User: The target is the Activator of Hsp90 ATPase homologue 1/2-like C-terminal domain-containing protein from Stappiaceae.

Target sequence: MSAVQIDLAKECQAPAEHLWDILVSPRLWWGEGVVLDPVSGGRFFEPWKDAAGEHHTHGRVLEIQAPNFLLLKWWDEGWSFETEVSFQISALKAGSHIRLVHSGWQAAPEAEQRDLIAAHRQGWSYHLENLVTFAGKN

Starting antibody Fv, numbered sequentially along each chain: VH: QVQLVQSGAEVKKPGASVKVSCKASGYTFTDHAMHWVRQAPGQGLEWMGRIRPKNGETKYAPRLQDRVTMTRDTSTSTVYMELSSLRSEDTAVYYCAREKWTTLDYWGQGTTVTVSS VL: DVVMTQSPLSLPVTLGQPASISCKSSQSLISSKKVTQLNWFQQRPGQSPRRLIYWATNRDSGVPDRFSGSGSGTDFTLKISRVEAEDVGVYYCMQQVQLPITFGQGTRLEIK

Structure prediction before any mutation:
């Protein structure tokens, strides 16, 4: 069964506005080399590496509505396709909620879709937890 | 559908060289690195190196880098591993394995190389 | 080099009973992209290795659901919920977070 999107959610102890401020400052919770210019048309950039070498992930801000919504176009160098990542933040009585959706995997070669989704789900699970933990403590 | 078919068993004397082939089919050959892993009798697995078929770039295990050479022929979708100055401790089964997303998802059937005086 | 340590090295199991294999790494296997680069392989007698689990928890195509992987960072476990005769063989963990690729020593699973 193809899972055509990644859909993750977490609660954060911090108010929505604070969670937003941390979200759009990826050097604080993701890594010092990660860049996000939080304006429409702004750049996203993530350098990363593994045993296969050095790699780069790129994105572009398609929509941004502080403090609630960020939509990125998302692709790795070498992909023949692009995907989309959205973040949606809402206030709770105590704290906030964030939902991450990474979609558009149908554009990837069919034989690659399962593994692409599995890898990105694992990565997003790690990053989303890091985000809400950091925002809740700082 | 992905298949990695290796050349047949070899018996060599110390000091000789051996060249093992691994023919790939069922996928785009240049999209995936190929690794070589060996297993001495009764022992575990030892990584030897990898080659990127697209451009021929190699990385070798430091313990073997002076004796191992990996090449490829994109017209036949074949990678080669050559080990020179053979010693008795090089007796092993030699495997090729395809890399996908920094894991080794398909393995060849193995090639037994016996080095005996 | 990342050192991979498996235990036990020999694992006799009664048919139908569970089995559990531990793999520990000398450093974190979480890549900078936050994928856990721990893989499990099965080598049946006389055969080449076969991938069972990739990235710590993902079962490969055609692998029975009685196999599962778990763990994080440096401590990993492969579990077989009900051992069958066809499960006899040697199981290896492998890291690919950095070169050189390194393997655990192997765990020989036998039916007693």
């Amino acid at each position: 069964m193809s899972a055509v999107q990644i859909d993750l959610a977490k609660e954060c102890q911090a108010p929505a506005e604070h969670l937003w401020d941390i979200l759009v400052s990826p050097r604080l919770w993701w890594g010092e080399g990660v860049v996000l210019d939080p304006v429409s048309g702004g750049r996203f950039f993530e350098p990363w590496k593994d045993a296969a070498g050095e790699h780069h992930t790129h994105g572009r801000v398609l929509e941004i509505q502080a403090p609630n919504f960020l939509l990125l176009k998302w692709w790795d160098e070498g992909w023949s396709f692009e995907t989309e990542v959205s973040f949606q933040i809402s206030a709770l009585k105590a704290g906030s909620h964030i939902r991450l959706v990474h979609s558009g995997w149908q554009a990837a070669p069919e034989a690659e879709q399962r593994d692409l989704i599995a890898a990105h789900r694992q990565g997003w699970s790690y990053h989303l937890e890091n985000l809400v933990t950091f925002a809740g403590k700082n | 559908q992905v298949q990695l078919v290796q050349s047949g068993a070899e018996v060599k004397k110390p000091g000789a060289s051996v060249k093992v082939s691994c023919k790939a089919s069922g996928y785009t050959f240049t999209d995936h690195a190929m690794h070589w892993v060996r297993q001495a009798p009764g022992q575990g697995l030892e990584w030897m190196g990898r080659i990127r078929p697209k451009n021929g770039e190699t990385k070798y295990a430091p313990r073997l880098q002076d004796r191992v050479t990996m090449t490829r022929d994109t017209s036949t979708s074949t990678v080669y591993m050559e080990l020179s100055s053979l010693r008795s401790e090089d007796t092993a089964v030699y495997y090729c394995a395809r890399e996908k997303w920094t894991t080794l998802d398909y393995w060849g059937q193995g090639t037994t190389v016996t080095v005996s005086s | 080099d990342v050192v991979m340590t498996q235990s036990p090295l020999s694992l006799p199991v009664t048919l139908g009973q569970p089995a559990s294999i531990s793999c520990k790494s000398s450093q974190s296997l979480i890549s900078s992209k936050k994928v856990t680069q721990l893989n499990w392989f099965q080598q049946r007698p006389g055969q080449s290795p076969r991938r069972l689990i990739y990235w710590a928890t993902n079962r490969d195509s055609g692998v029975p659901d009685r196999f599962s992987g778990s763990g994080s960072g440096t401590d990993f476990t492969l579990k077989i919920s009900r051992v069958e005769a066809e499960d006899v063989g040697v199981y290896y963990c492998m890291q690919q977070v950095q070169l050189p690729i390194t393997f655990g020593q192997g765990t020989r699973l036998e039916i007693k």

Expert: Every structure and binding outcome here is a prediction, with no experimental measurement behind it.

User: Heavy K100, in CDR-H3, forms salt bridges with target E112 and D115 and hydrogen-bonds to the A111 backbone. How does K100N alter recognition of the target?

Expert: Recognition is predicted to worsen, so the start remains the working design. The mutant cannot be placed reliably on the target. Asparagine may be too short to reach this acidic patch.

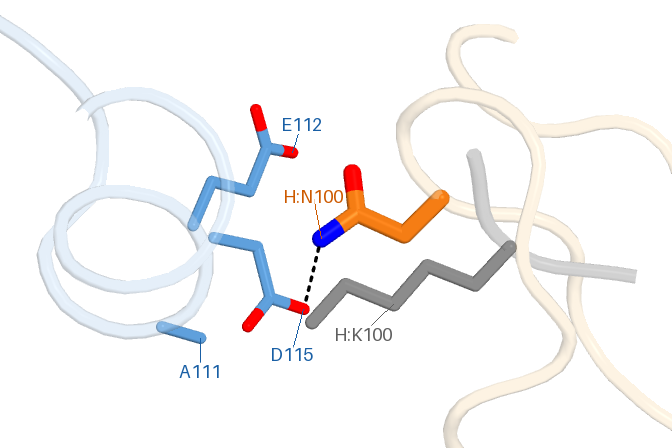
Heavy K100N beside target A111, E112 and D115, with the old side chain gray, the new one orange and target residues blue. Here and below, any dashes link polar atoms that lie close in one sampled model; some don't hold up in repeat predictions, and the text doesn't count them.

User: Light L99, in CDR-L3, rests against target A51. After L99K, how well does the antibody bind?

Expert: Less well than before, by prediction, so leucine stays. No dependable binding arrangement emerges. A charged lysine probably makes a poor neighbour for alanine's nonpolar methyl group.

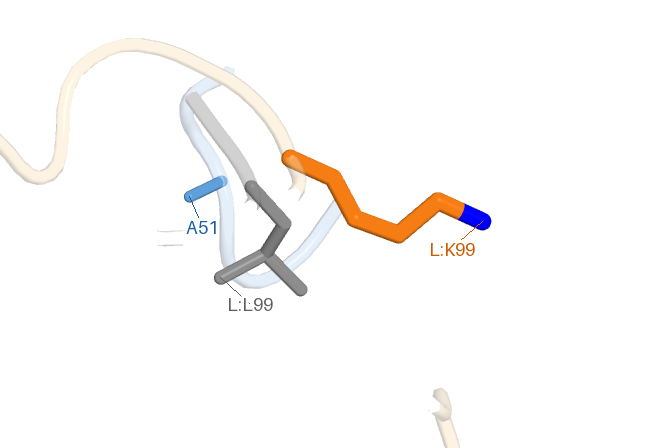
Light L99K next to target A51.

User: Light S32, in CDR-L1, lies against target W48 and hydrogen-bonds to the K49 backbone. Does the S32Q mutant retain less affinity than the working design?

Expert: No, its predicted affinity is higher, and S32Q joins the working design. Glutamine keeps the bond to K49 but gives up the W48 packing. Its longer, flexible side chain may meet the backbone more comfortably, though the contacts alone don't explain the gain.

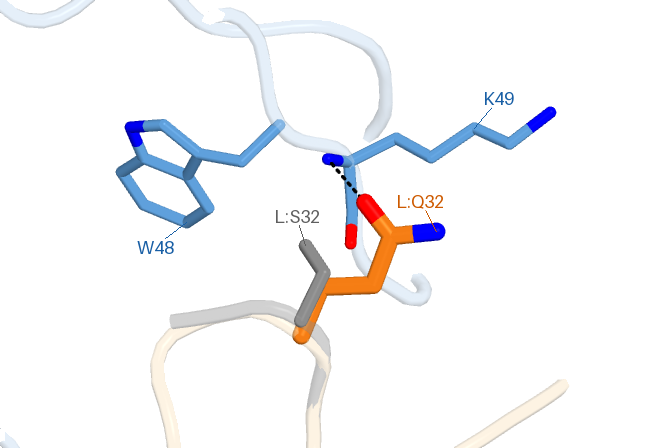
Light S32Q with target W48 and K49.

User: Light Q32 now supplies that bond to target K49. Evaluate Q32H: better binder, worse binder, or equivalent?

Expert: A far worse binder in the predictions, so glutamine is kept. The modelled complex becomes uncertain. A rigid ring may be unable to make the backbone bond that both serine and glutamine manage.

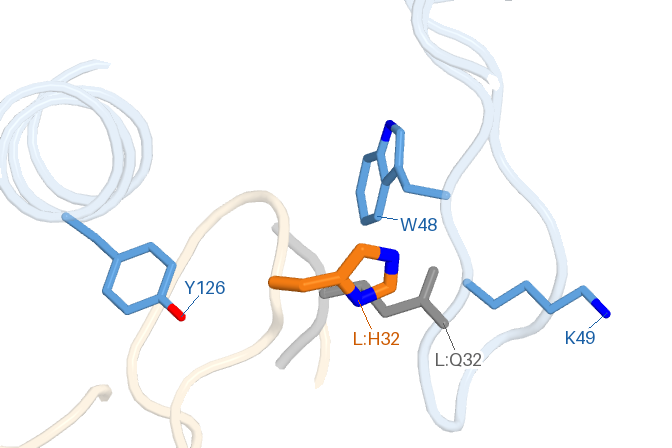
Light Q32H among target W48, K49 and Y126.

User: Next door, light K33 forms a salt bridge with target E46, leans on W48 and hydrogen-bonds to T57. Estimate whether K33L improves, impairs, or maintains binding.

Expert: It is expected to impair binding severely and is dropped. There is no trustworthy placement to inspect. Lysine offers both a hydrocarbon stem for packing and a charged tip for E46 and T57, and leucine can presumably replace only the stem.

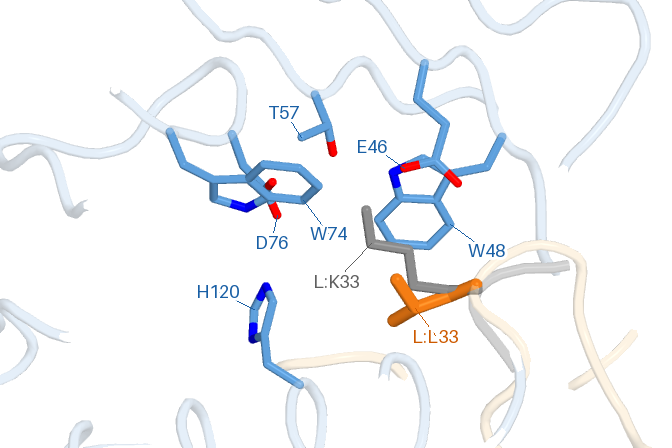
Light K33L with target residues including E46, W48 and T57.

User: Heavy E99, in CDR-H3, only grazes target A52. What is your verdict on E99V: a help, a hindrance, or neither?

Expert: A major predicted hindrance, so glutamate stays. The antibody's position becomes unclear, which so faint a contact doesn't explain. Glutamate may help shape CDR-H3 from within the antibody.

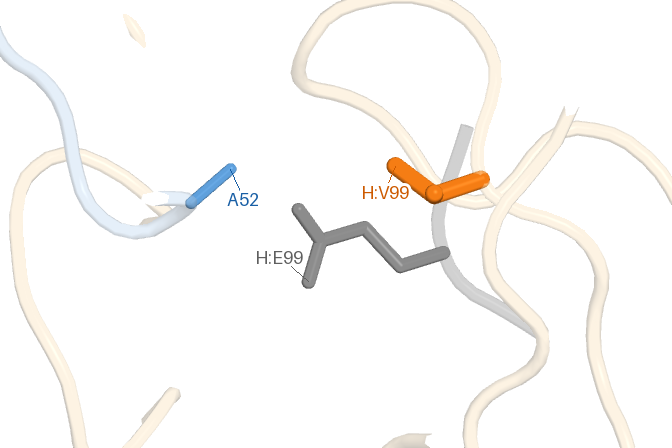
Heavy E99V near target A52.

User: Light K34, in CDR-L1, lies along target Y126 and H127. How does K34N alter recognition?

Expert: Predicted recognition worsens sharply, and the edit is set aside. The mutant has no convincing fit to the target. Lysine's long stem can cover the rings of these helix residues, whereas short, polar asparagine probably cannot.

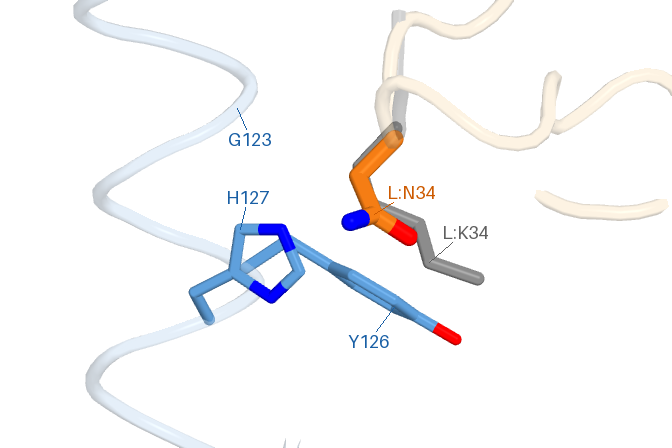
Light K34N alongside target G123, Y126 and H127.

User: The backbone of light T36, in CDR-L1, hydrogen-bonds to target Q122, while light L99 now just brushes target A51. After T36Q and L99I together, how well does the antibody bind?

Expert: It is expected to bind far less well, so neither edit is kept. The new contacts can't be read with confidence. Glutamine might shift the loop's backbone, or isoleucine's different branching might disturb CDR-L3, but the pair doesn't reveal which edit is responsible.

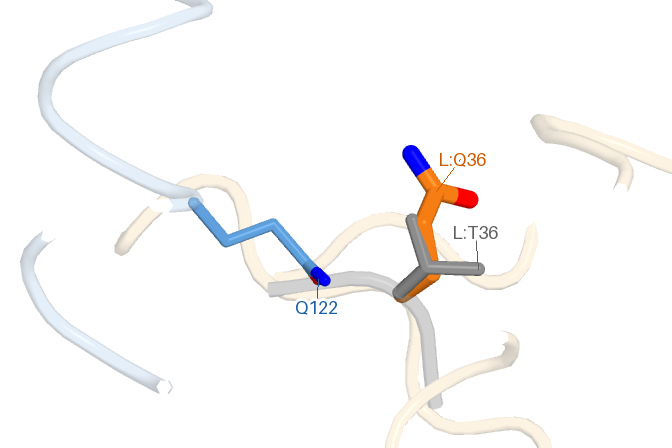
Light T36Q with target Q122.

User: Light N58, in CDR-L2, makes only glancing contact with target A118 and Q122. Does the N58E mutant retain less affinity than the working design?

Expert: No, it is predicted to hold much more, and the working design now carries light S32Q and N58E. Glutamate forms a salt bridge with target R114 and settles against A118. Its added length and negative charge plausibly let a marginal position engage this helix.

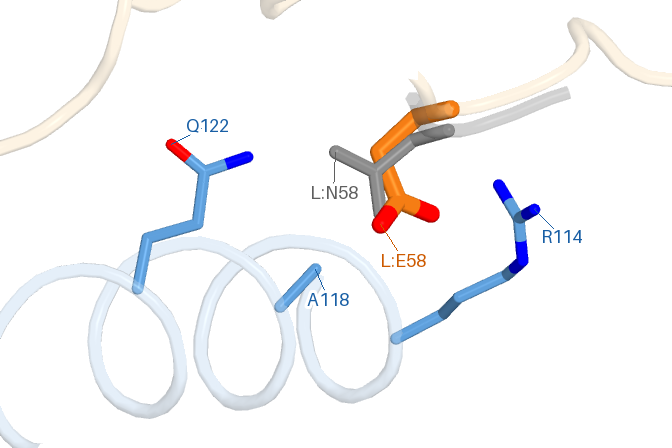
Light N58E beside target R114, A118 and Q122.

User: In this new background, heavy E99 still hardly meets target A52. Evaluate E99V here: better, worse, or equivalent?

Expert: A worse binder by prediction, so glutamate stays again. Valine makes no lasting contact with the target. Losing in both backgrounds fits an indirect, structural role for glutamate without proving it.

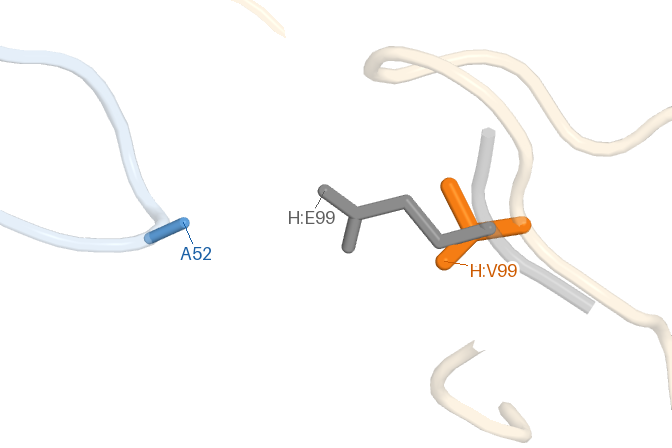
Heavy E99V shown with target A52.

User: Light W55, in CDR-L2, covers target D115, A118 and A119, and its backbone hydrogen-bonds to Q122. Would W55H improve, impair, or maintain binding?

Expert: It greatly impairs computed binding, so tryptophan remains. No well-defined complex results. The small alanines probably leave a shallow surface on the helix that a broad indole fills better than a smaller, more polar ring.

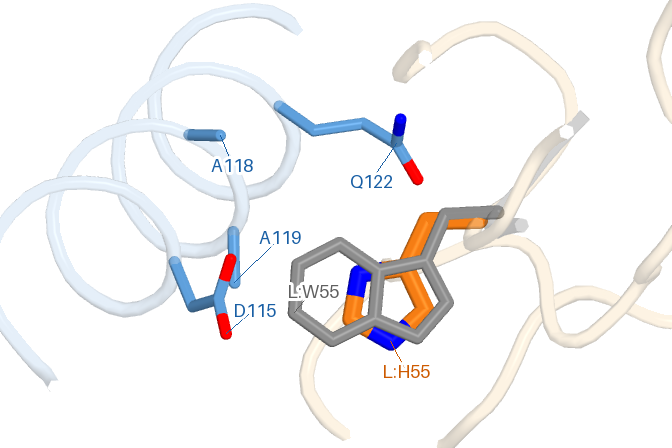
Light W55H against target D115, A118, A119 and Q122.

User: In the working design, heavy K100 has a salt bridge to target E112. Is K100H a help, a hindrance, or neither?

Expert: Neither, really: predicted binding is about the same, and lysine is retained. Histidine hydrogen-bonds to target E112 and D115. Elsewhere, heavy W101 gains a hydrogen bond to target E112, and heavy R52 gains packing against target A52. These contacts may offset the lost salt bridge. Together with the earlier asparagine mutant, this suggests that polar reach matters more here than a full positive charge.

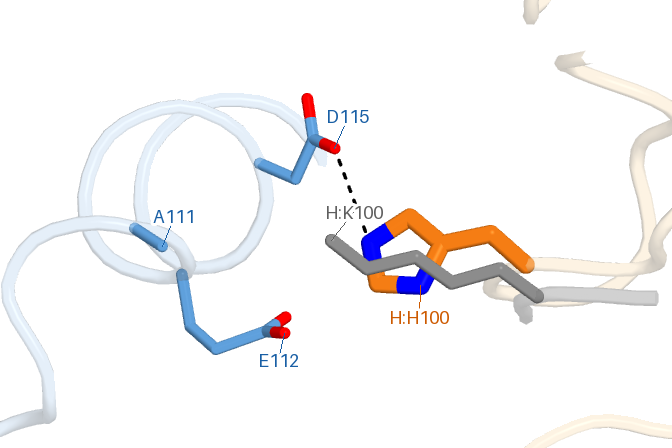
Heavy K100H with target A111, E112 and D115.

User: Light R59, in CDR-L2, hydrogen-bonds through its backbone to target R114. How does R59Y alter recognition?

Expert: Modelled recognition is essentially unchanged, and arginine stays. Tyrosine makes the same bond, probably because a main-chain contact asks little of the side chain at this spot.

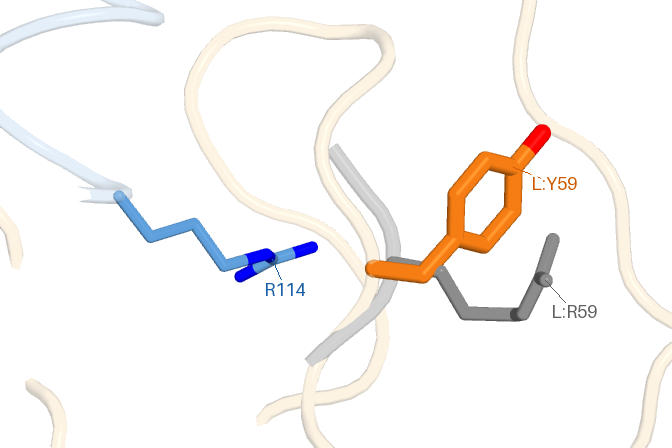
Light R59Y next to target R114.

User: Heavy R52, in CDR-H2, hydrogen-bonds to the backbone of target A52. After R52K, how well does the antibody bind?

Expert: Better than before, the predictions say, so R52K enters the working design. Lysine preserves the bond, while heavy K100 loses its salt bridge with target E112. The contacts don't account for the improvement, though a compact amine may suit this target loop better than a wide guanidinium group.

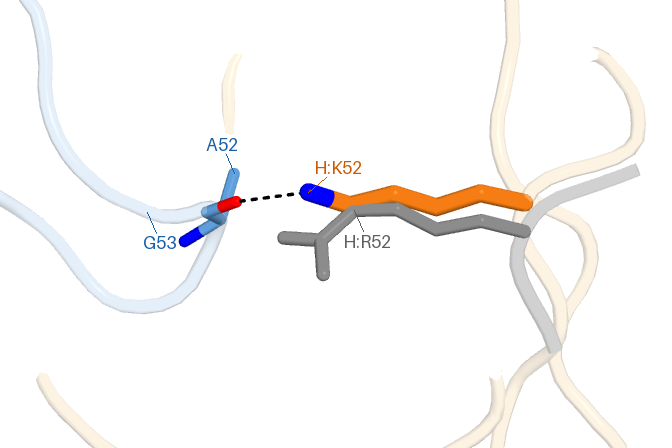
Heavy R52K near target A52 and G53.

User: In CDR-H3, heavy W101 presses on target E112, D115 and L116, and heavy T102 sits against target D50. Does the mutant with W101F and T102V retain less affinity than the working design?

Expert: No, its predicted affinity rises, and both edits are carried forward. Phenylalanine packs against the same helix residues, while valine only skims target D50, A51 and A52. Light E58 also loses its salt bridge with target R114. The less polar pair may seat the loop better, but neither edit can be credited separately.

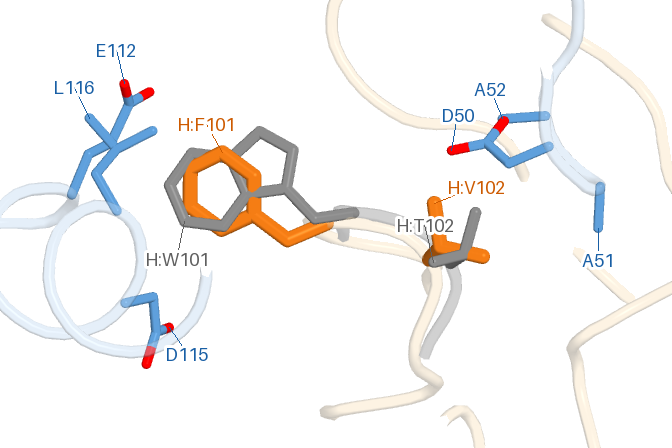
Heavy W101F and T102V with target D50, A51, A52, E112, D115 and L116.

User: Which design comes out best overall?

Expert: The one combining light S32Q and N58E with heavy R52K, W101F and T102V. It is predicted to bind far better than the start, and its interface is modelled with confidence.

Its sequence: VH: QVQLVQSGAEVKKPGASVKVSCKASGYTFTDHAMHWVRQAPGQGLEWMGRIKPKNGETKYAPRLQDRVTMTRDTSTSTVYMELSSLRSEDTAVYYCAREKFVTLDYWGQGTTVTVSS VL: DVVMTQSPLSLPVTLGQPASISCKSSQSLISQKKVTQLNWFQQRPGQSPRRLIYWATERDSGVPDRFSGSGSGTDFTLKISRVEAEDVGVYYCMQQVQLPITFGQGTRLEIK

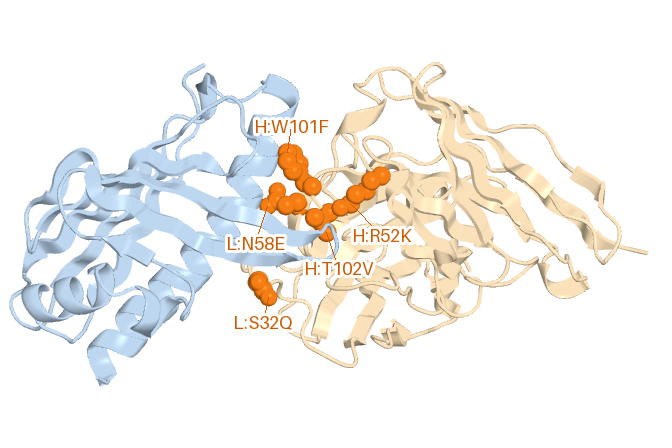
The whole final complex, with the target pale blue, the binder pale orange and side chains that differ from the start as orange spheres.

User: What does this target want from a binder?

Expert: Along the target's helical stretch from A111 to Q122, the predictions favor aromatic packing bordered by polar contacts. That means a broad tryptophan at light 55 and an aromatic ring at heavy 101, where phenylalanine does well paired with heavy V102. Light Y54 and V35 also contact this stretch, though alternatives are untested. Heavy 100 takes lysine or histidine. Glutamate is favored at light 58, where packing against target A118 persists even though the salt bridge does not. Light T36 and R59 contribute through their backbones, and the latter tolerates tyrosine.

Elsewhere, the predictions favor long, flexible side chains with polar tips: light Q32 and heavy K52 for the target backbone at K49 and A52, light K33 for target E46, W48 and T57, and light K34 for target Y126 and H127.

They argue against shortening those light-chain lysines, histidine at light 32 or 55, asparagine at heavy 100, lysine at light 99, and light T36Q combined with L99I. They also favor keeping heavy E99, a reminder that a residue with almost no target contact can still be costly to replace.